Interviewer: What surface does the nanobody cover on this bacterial cysteine-rich CPCC domain-containing protein?

The target sequence is MLVSSILNSEVMMVRYTCPCCGYQTLEEEPPGTYDICRICFWENDGVQFDDPDYEGGANTVSLRQAQQNYIQFGASERLFCDDVRKPNKHDRKDPDWRPFSSKLT

The starting nanobody is QVQLVESGGGLVQPGGSLRLSCVASGFTSSKYKLNWFRQAPGKEREFVAGVYADDSLTYYADSVKGRFTVSRDDAKNTVYLQMNSLKPEDTGVYYCKRDDPLPFEQLWGQGTQVTVSS

The two are predicted to dock like this:
């Protein structure tokens, strides 16, 4: 194992918080990268990041709804339940991340 | 080799129509969510429309609802974007993207130019 290959791997491991599930799975900092979180399948749409109730982006549900969906059944949308993976001991959850409140009128 | 290739762009007058194609190679496109994005000069890429795996749902940005339709032909491994009632604001490079839950596996096409001008 070469020292340079170990160093390159360590430098490339910066991860950013998924706004839907709170796990640090994104390669680039939100918003607007269209990266997909492997834990919840949220697609990082900058318009939906800036407006958590907007439903016209790359995700058919708003960010607020996706967060509630993840809590309820483990994915941003029900159709992705078989495409996601559960977090394990190697996944880091951002201690400062908070879900939005449920929208009550 | 795994790739997406867009085609069907061109110059069209306002009110006209175009049909874009996104041909997938090296994988079965119906197993993936596929999205269309566009980028106007000097602007960020924006979501346009998409289709879920197995054609279970199509969905659209508010700015194109009622004018654009996504469809899929599994025999040709191709996703289409039918664009009607085109406006100058629809001008841009249109990209097809395969959504993939694996990190670093997002696949983008090279894009096709659409120009809506008098």
């Amino acid at each position: 194992m070469l020292v340079s290959s170990i160093l390159n791997s360590e430098v490339m491991m910066v991860r950013y918080t998924c706004p839907c599930c709170g796990y640090q799975t994104l390669e680039e900092e939100p918003p607007g990268t269209y990266d997909i979180c492997r834990i919840c399948f949220w697609e990082n749409d900058g318009v939906q990041f800036d407006d958590p109730d907007y439903e016209g982006g790359a995700n058919t549900v708003s960010l607020r709804q996706a967060q509630q969906n993840y809590i309820q059944f483990g994915a941003s949308e029900r159709l992705f339940c078989d495409d996601v993976r559960k977090p394990n001991k190697h996944d880091r959850k951002d201690p400062d991340w908070r879900p939005f409140s449920s929208k009550l009128t | 080799q795994v790739q997406l290739v867009e085609s069907g762009g061109g110059l069209v007058q306002p009110g006209g129509s175009l049909r874009l194609s996104c041909v997938a190679s090296g994988f079965t496109s119906s197993k993936y969510k596929l999205n269309w994005f566009r980028q106007a000069p000097g602007k960020e890429r924006e979501f346009v429309a998409g289709v879920y795996a197995d054609d279970s749902l199509t969905y659209y940005a508010d700015s194109v609802k009622g004018r654009f339709t996504v469809s899929r032909d599994d025999a040709k491994n191709t996703v289409y974007l039918q664009m009607n009632s085109l406006k100058p604001e629809d001008t841009g490079v249109y990209y097809c993207k395969r959504d993939d839950p694996l990190p670093f596996e997002q696949l983008w096409g090279q894009g096709t130019q659409v120009t809506v001008s008098s």

Designer: It covers strands bearing Tyr34, Ile36, Phe41 and the acidic Glu43, a loop around Ala58 and Thr60, and a hydrophobic helical patch at Leu79 and Phe80. Numbering runs sequentially along each chain, without an antibody scheme. All structures and outcomes here come from computation rather than measurement, so real binding may differ.

Interviewer: The first round swaps residues in the binder's CDR2 and CDR3 loops. What does Y52N+Q106E do?

Designer: Predicted binding is greatly reduced. Binder Tyr52 hydrogen-bonds to the target's Thr60 and Glu77 and rests against Leu79 and Phe80, while binder Gln106 lies on target Ile36. The variant has no reliable placement, and neither swap can be blamed alone.

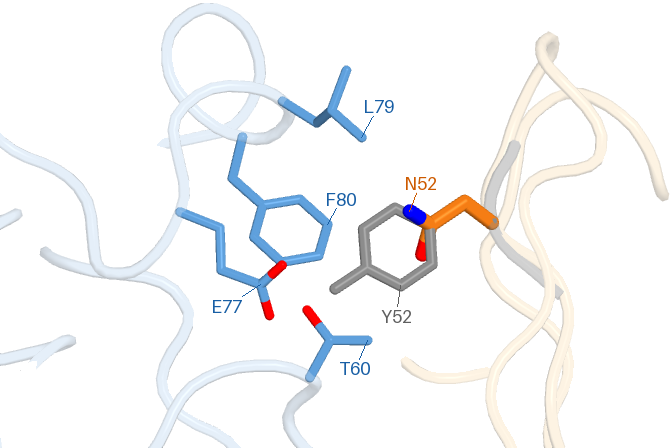
Y52N overlaid on the starting pose near target Thr60, Glu77, Leu79 and Phe80, with the old side chain gray, the new orange and target residues blue. Only one of the repeated predictions is pictured each time, with dashes for its possible hydrogen bonds; the text goes by what most predictions agree on, which may be fewer bonds.

Interviewer: And D99Q+F104W, both in CDR3?

Designer: The pair is computed to be highly unfavorable. Binder Asp99 touches the target's Ile36 and Phe41 near Glu43, and binder Phe104 meets target Glu27. Both replacements are larger, so crowding is possible, but no dependable complex emerges to show it.

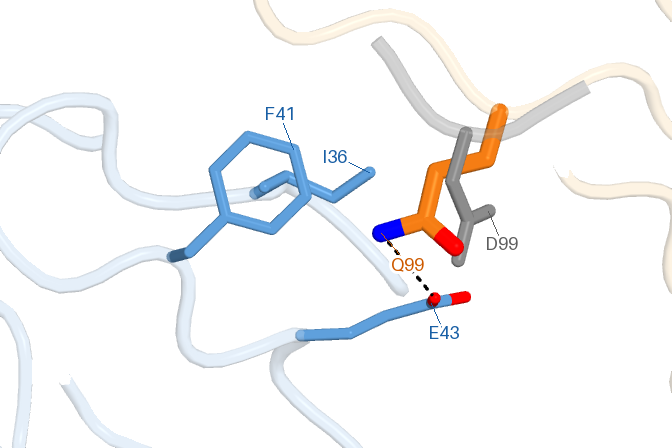
D99Q near target Ile36, Phe41 and Glu43.

Interviewer: What about Y52N+D99T?

Designer: Predicted binding is essentially unchanged, so the starting design remains the current lead. Binder Asn52 keeps only target Leu79, and the target's Phe80 and Tyr34 lose some packing. However, binder Thr99 hydrogen-bonds to target Glu43, where aspartate placed like charges together. Gain and loss may cancel.

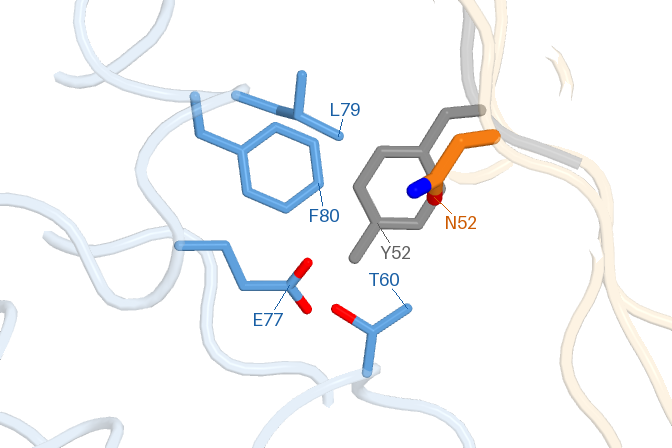
Y52N near target Thr60, Glu77, Leu79 and Phe80.

Interviewer: How does L57T fare in CDR2?

Designer: It is computed to be about neutral and isn't kept. Binder Leu57 only grazes target Thr60, and threonine makes no lasting contact, so little seems at stake. Elsewhere, binder Pro101 reaches target Asp83.

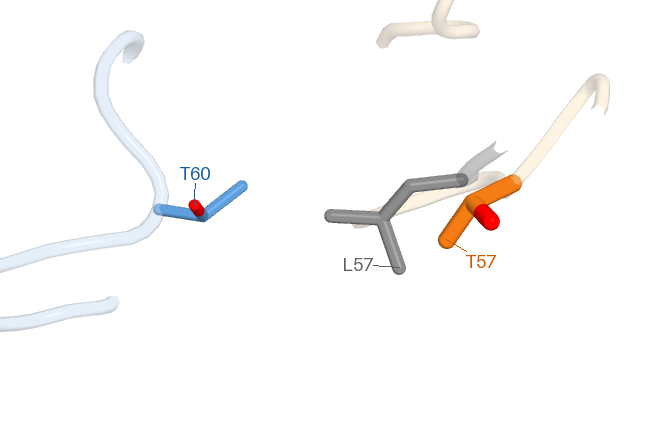
L57T near target Thr60.

Interviewer: What happens with Y52K+D100V?

Designer: Predicted binding is sharply reduced. Lysine replaces the binder's ring on the hydrophobic patch with a charged chain, while binder Asp100 in CDR3 only brushed target Ile36. That makes lysine a plausible culprit, but the swaps come together and the placement is uncertain.

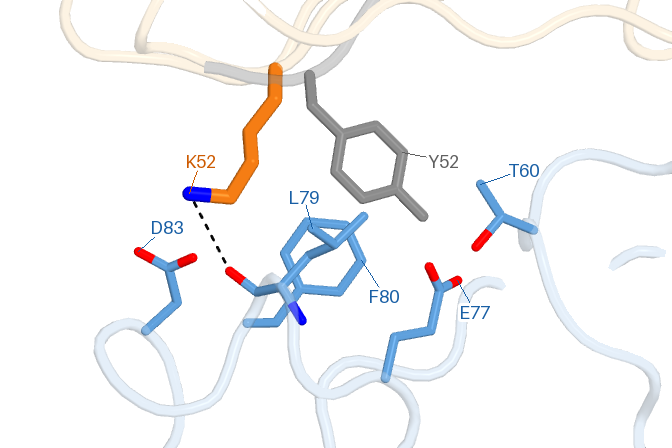
Y52K near target Thr60, Glu77, Leu79, Phe80 and Asp83.

Interviewer: And Y59T, further along CDR2?

Designer: It is computed to be unfavorable. Binder Tyr59 covers the target's Ala58 and Thr60. Threonine keeps Thr60 and hydrogen-bonds to the target's Gly57 backbone, but leaves Ala58. Packing also goes between binder Lys33 and target Phe80, and between binder Trp108 and target Tyr34. The contacts gained apparently don't compensate.

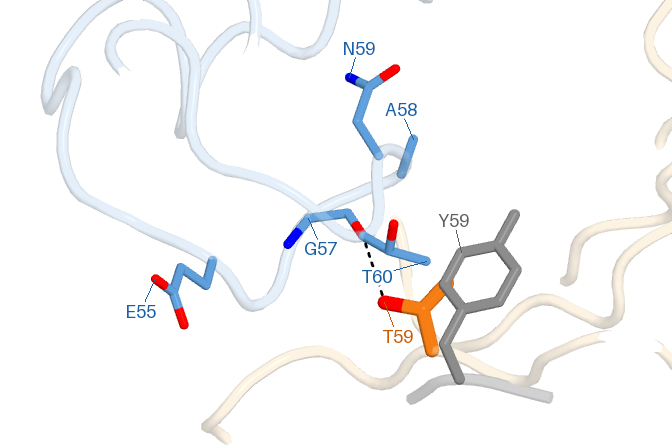
Y59T near target Gly57, Ala58 and Thr60.

Interviewer: What comes of Y52D+P101Q?

Designer: Predicted binding is much reduced, with no trustworthy pose. Aspartate would put a negative charge near target Glu77, and glutamine replaces the CDR3 proline resting on target Phe41. Either could contribute.

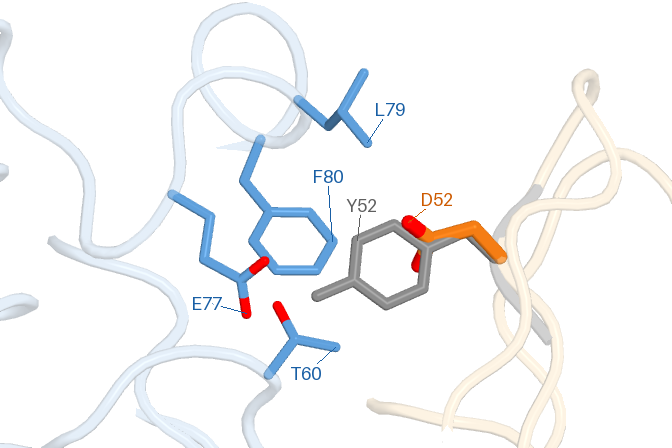
Y52D overlaid on the lead's pose near target Thr60, Glu77, Leu79 and Phe80.

Interviewer: How about K33R, in CDR1?

Designer: Predicted binding is reduced. Binder Lys33 forms a salt bridge with target Glu43 and a hydrogen bond to the target's Ala58 backbone. Arginine keeps the bridge and adds packing on target Phe41, but loses the backbone bond. Positive charge alone seems insufficient, and lysine's compact tip may fit better.

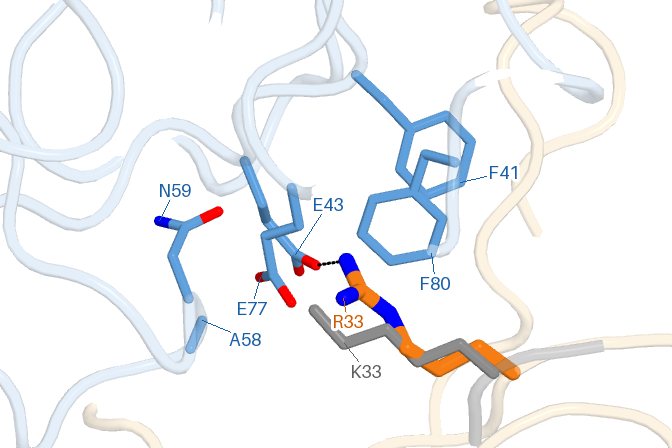
K33R near target Phe41, Glu43, Ala58 and Phe80.

Interviewer: What does Y52W do?

Designer: It is computed to be strongly unfavorable, and the binder finds no convincing position. Tryptophan lacks tyrosine's hydroxyl, and its larger ring system may not fit between the target's Thr60, Leu79 and Phe80.

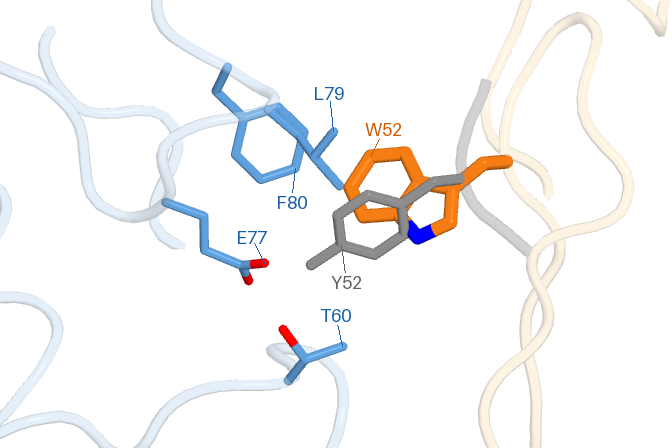
Y52W near target Thr60, Glu77, Leu79 and Phe80.

Interviewer: And N35H, at the end of CDR1?

Designer: Here predicted binding is severely reduced. Binder Asn35 hydrogen-bonds to target Glu43. Histidine can also donate a hydrogen bond, so its bulk or geometry may be the trouble, though no reliable pose confirms that.

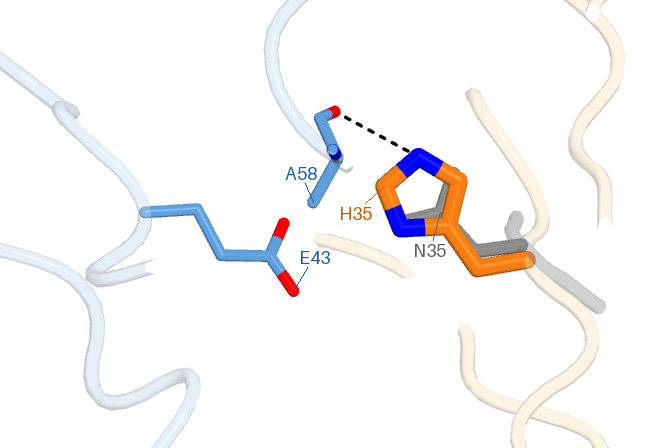
N35H near target Glu43 and Ala58.

Interviewer: What about D99S?

Designer: Predicted binding is improved, and this becomes the current lead. Serine hydrogen-bonds to target Glu43, which aspartate's negative charge probably repelled. That relief appears to outweigh some lost packing, including binder Lys33 against target Phe80.

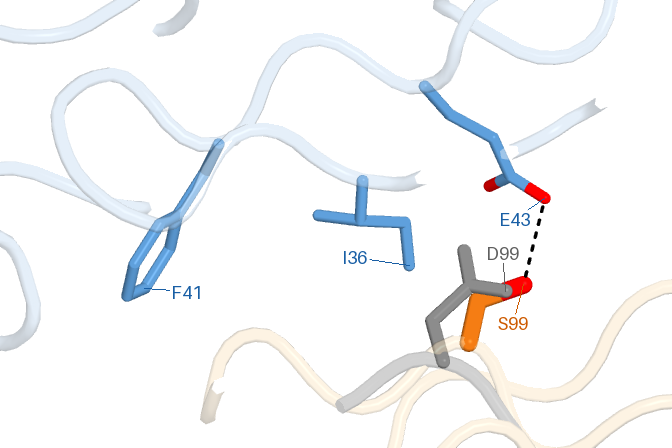
D99S near target Ile36, Phe41 and Glu43.

Interviewer: With Ser99 in the binder, what does K33E do?

Designer: The swap is computed to be very unfavorable, leaving no credible complex. It removes lysine's salt bridge to target Glu43 and its bond to the target's Ala58 backbone, and would probably set acid against acid.

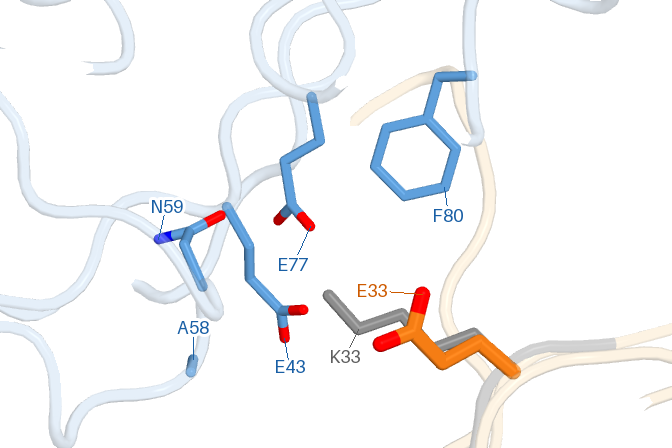
K33E overlaid on the lead's pose near target Glu43, Ala58 and Asn59.

Interviewer: How does Y52L fare?

Designer: It is computed to be favorable and joins D99S in the current lead. Leucine gives up tyrosine's hydrogen bonds and its contact with target Phe80, but still packs against the target's Thr60 and Leu79. The target's Ala58 loses binder Tyr59 and gains a backbone hydrogen bond from binder Asn35. Tyrosine's bonds seem dispensable, and a medium hydrophobic side chain may let the binder settle better.

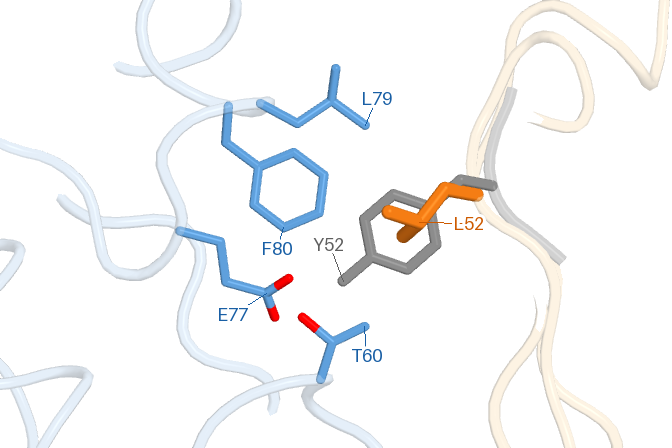
Y52L near target Thr60, Glu77, Leu79 and Phe80.

Interviewer: And L57V+Y59T?

Designer: Predicted binding is reduced. Binder Leu57 and Tyr59 both rest on target Thr60 in the current lead; Thr59 still does, but Val57 doesn't. Binder Asn35 also loses its bond to target Ala58, despite added packing elsewhere. This agrees with Y59T alone, though valine's share is unknown.

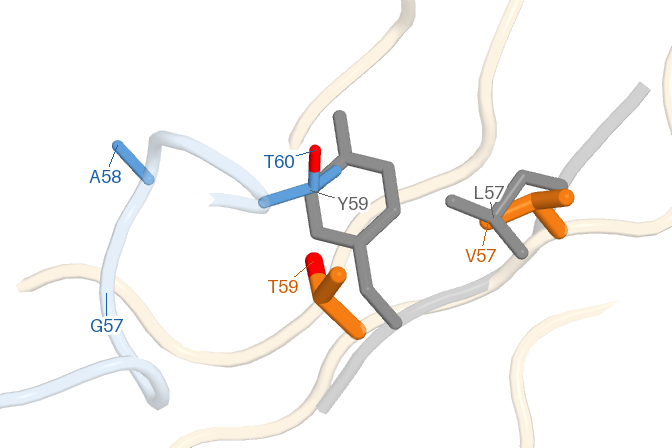
L57V+Y59T near target Gly57, Ala58 and Thr60.

Interviewer: What happens with K97H, in CDR3?

Designer: It is computed to be heavily unfavorable, with no settled pose. Binder Lys97 links the target's Tyr34 backbone, through a hydrogen bond, to Glu43, through a salt bridge. Histidine is shorter and mostly uncharged, so it probably can't do that job.

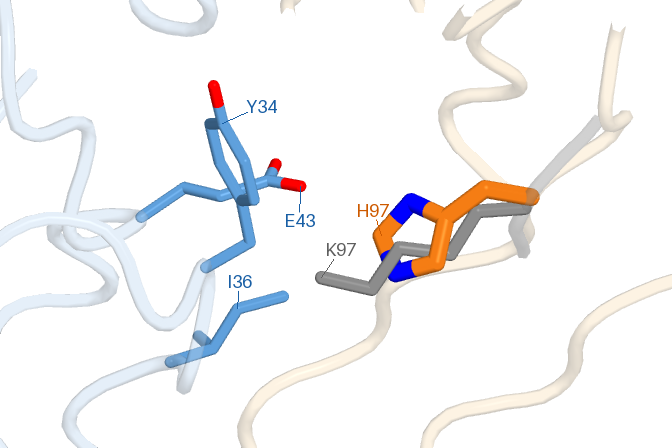
K97H overlaid on the lead's pose near target Tyr34, Ile36 and Glu43.

Interviewer: What about K97L+S99I?

Designer: Predicted binding is drastically reduced. Binder Lys97 and Ser99 both bond to target Glu43, and neither hydrophobic replacement can. The pose is unreliable, but covering an acid while removing its partners would be costly.

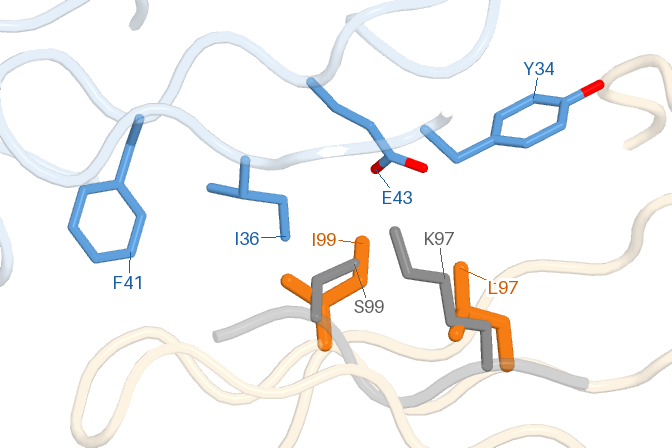
K97L+S99I near target Tyr34, Ile36, Phe41 and Glu43.

Interviewer: And K97I+S99N?

Designer: This too is computed to be highly unfavorable, with no dependable placement. Asparagine could still hydrogen-bond to target Glu43, but isoleucine can't supply a salt bridge. Losing binder Lys97 is the common thread, although asparagine's own effect isn't isolated.

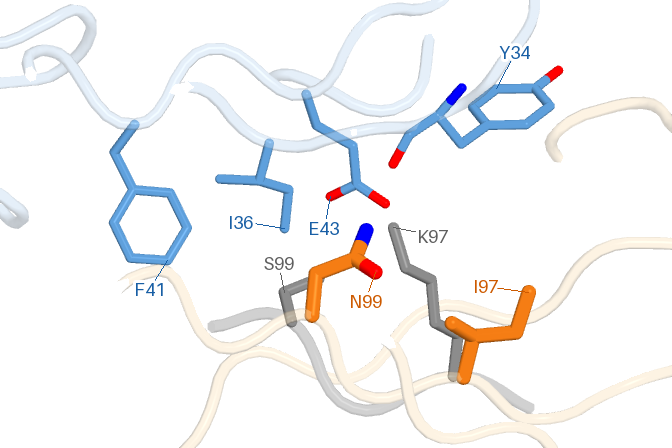
K97I+S99N overlaid on the lead's pose near target Tyr34, Ile36, Phe41 and Glu43.

Interviewer: What does L57T+Y59Q do?

Designer: Predicted binding is about unchanged, and the current lead stands. Binder Gln59 stays on target Thr60 and hydrogen-bonds to the target's backbone at Glu55, Gly57 and Asn59. That may offset binder position 57 leaving Thr60, and binder Asn35 losing target Ala58.

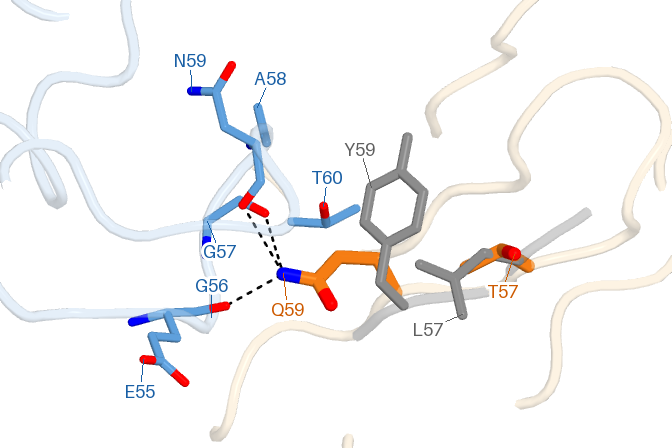
L57T+Y59Q near target Glu55, Gly57, Asn59 and Thr60.

Interviewer: How about A53W+L57T, both in CDR2?

Designer: Predicted binding is improved, making this the current lead. Binder Ala53 had no stable contact, whereas tryptophan lies against the target's Phe41, Leu79 and Phe80. Binder Lys31 gains a salt bridge to target Asp83, binder Lys33 bonds to target Asn59, and binder Asp54 touches target Leu79. Binder positions 52 and 57 leave target Thr60, and binder Asp62 loses some contact with target Tyr54. Tryptophan probably drives the gain, since L57T was neutral in the starting design, but it is never tried alone.

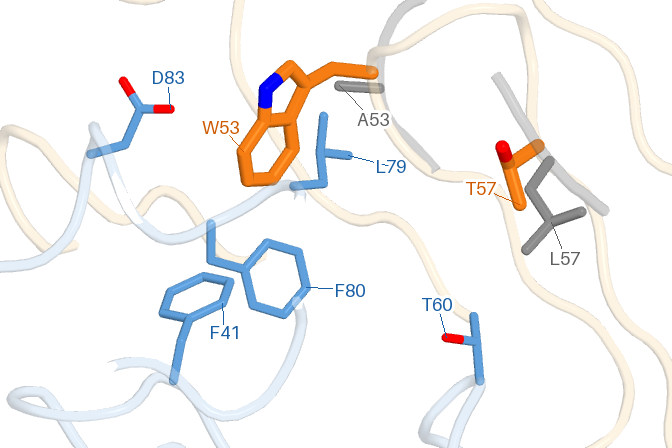
A53W+L57T near target Phe41, Thr60, Leu79, Phe80 and Asp83.

Interviewer: Which design is best overall?

Designer: The one carrying Y52L+A53W+L57T+D99S. Its predicted binding is greatly improved over the start, and its interface is modelled with confidence.

Its sequence is QVQLVESGGGLVQPGGSLRLSCVASGFTSSKYKLNWFRQAPGKEREFVAGVLWDDSTTYYADSVKGRFTVSRDDAKNTVYLQMNSLKPEDTGVYYCKRSDPLPFEQLWGQGTQVTVSS

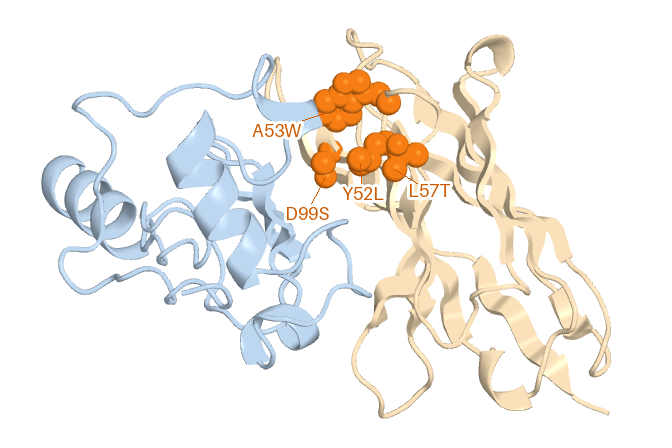
The final complex, with the target pale blue, the binder pale orange and side chains that differ from the start as orange spheres.

Interviewer: What does this target want from a binder?

Designer: The predictions favor surrounding target Glu43 with binder Lys33, Lys97 and Asn35, which also hydrogen-bond to the target's backbone. Binder position 99 does best small and uncharged. Serine's bond to Glu43 is absent from the final model, so removing the acid may matter most.

For the target's hydrophobic Phe41, Leu79 and Phe80, they favor binder Leu52 beside Trp53. Binder position 59 suits tyrosine, or possibly glutamine, against target Thr60, while position 57 tolerates threonine. The framework's Phe37, Phe47 and Trp108 cover the target's Tyr34, Gly57 and Ala58, though they are never varied.

They argue against acids near target Glu43, replacing binder Lys33 or Lys97, and giving the binder histidine at 35, tryptophan at 52 or threonine at 59.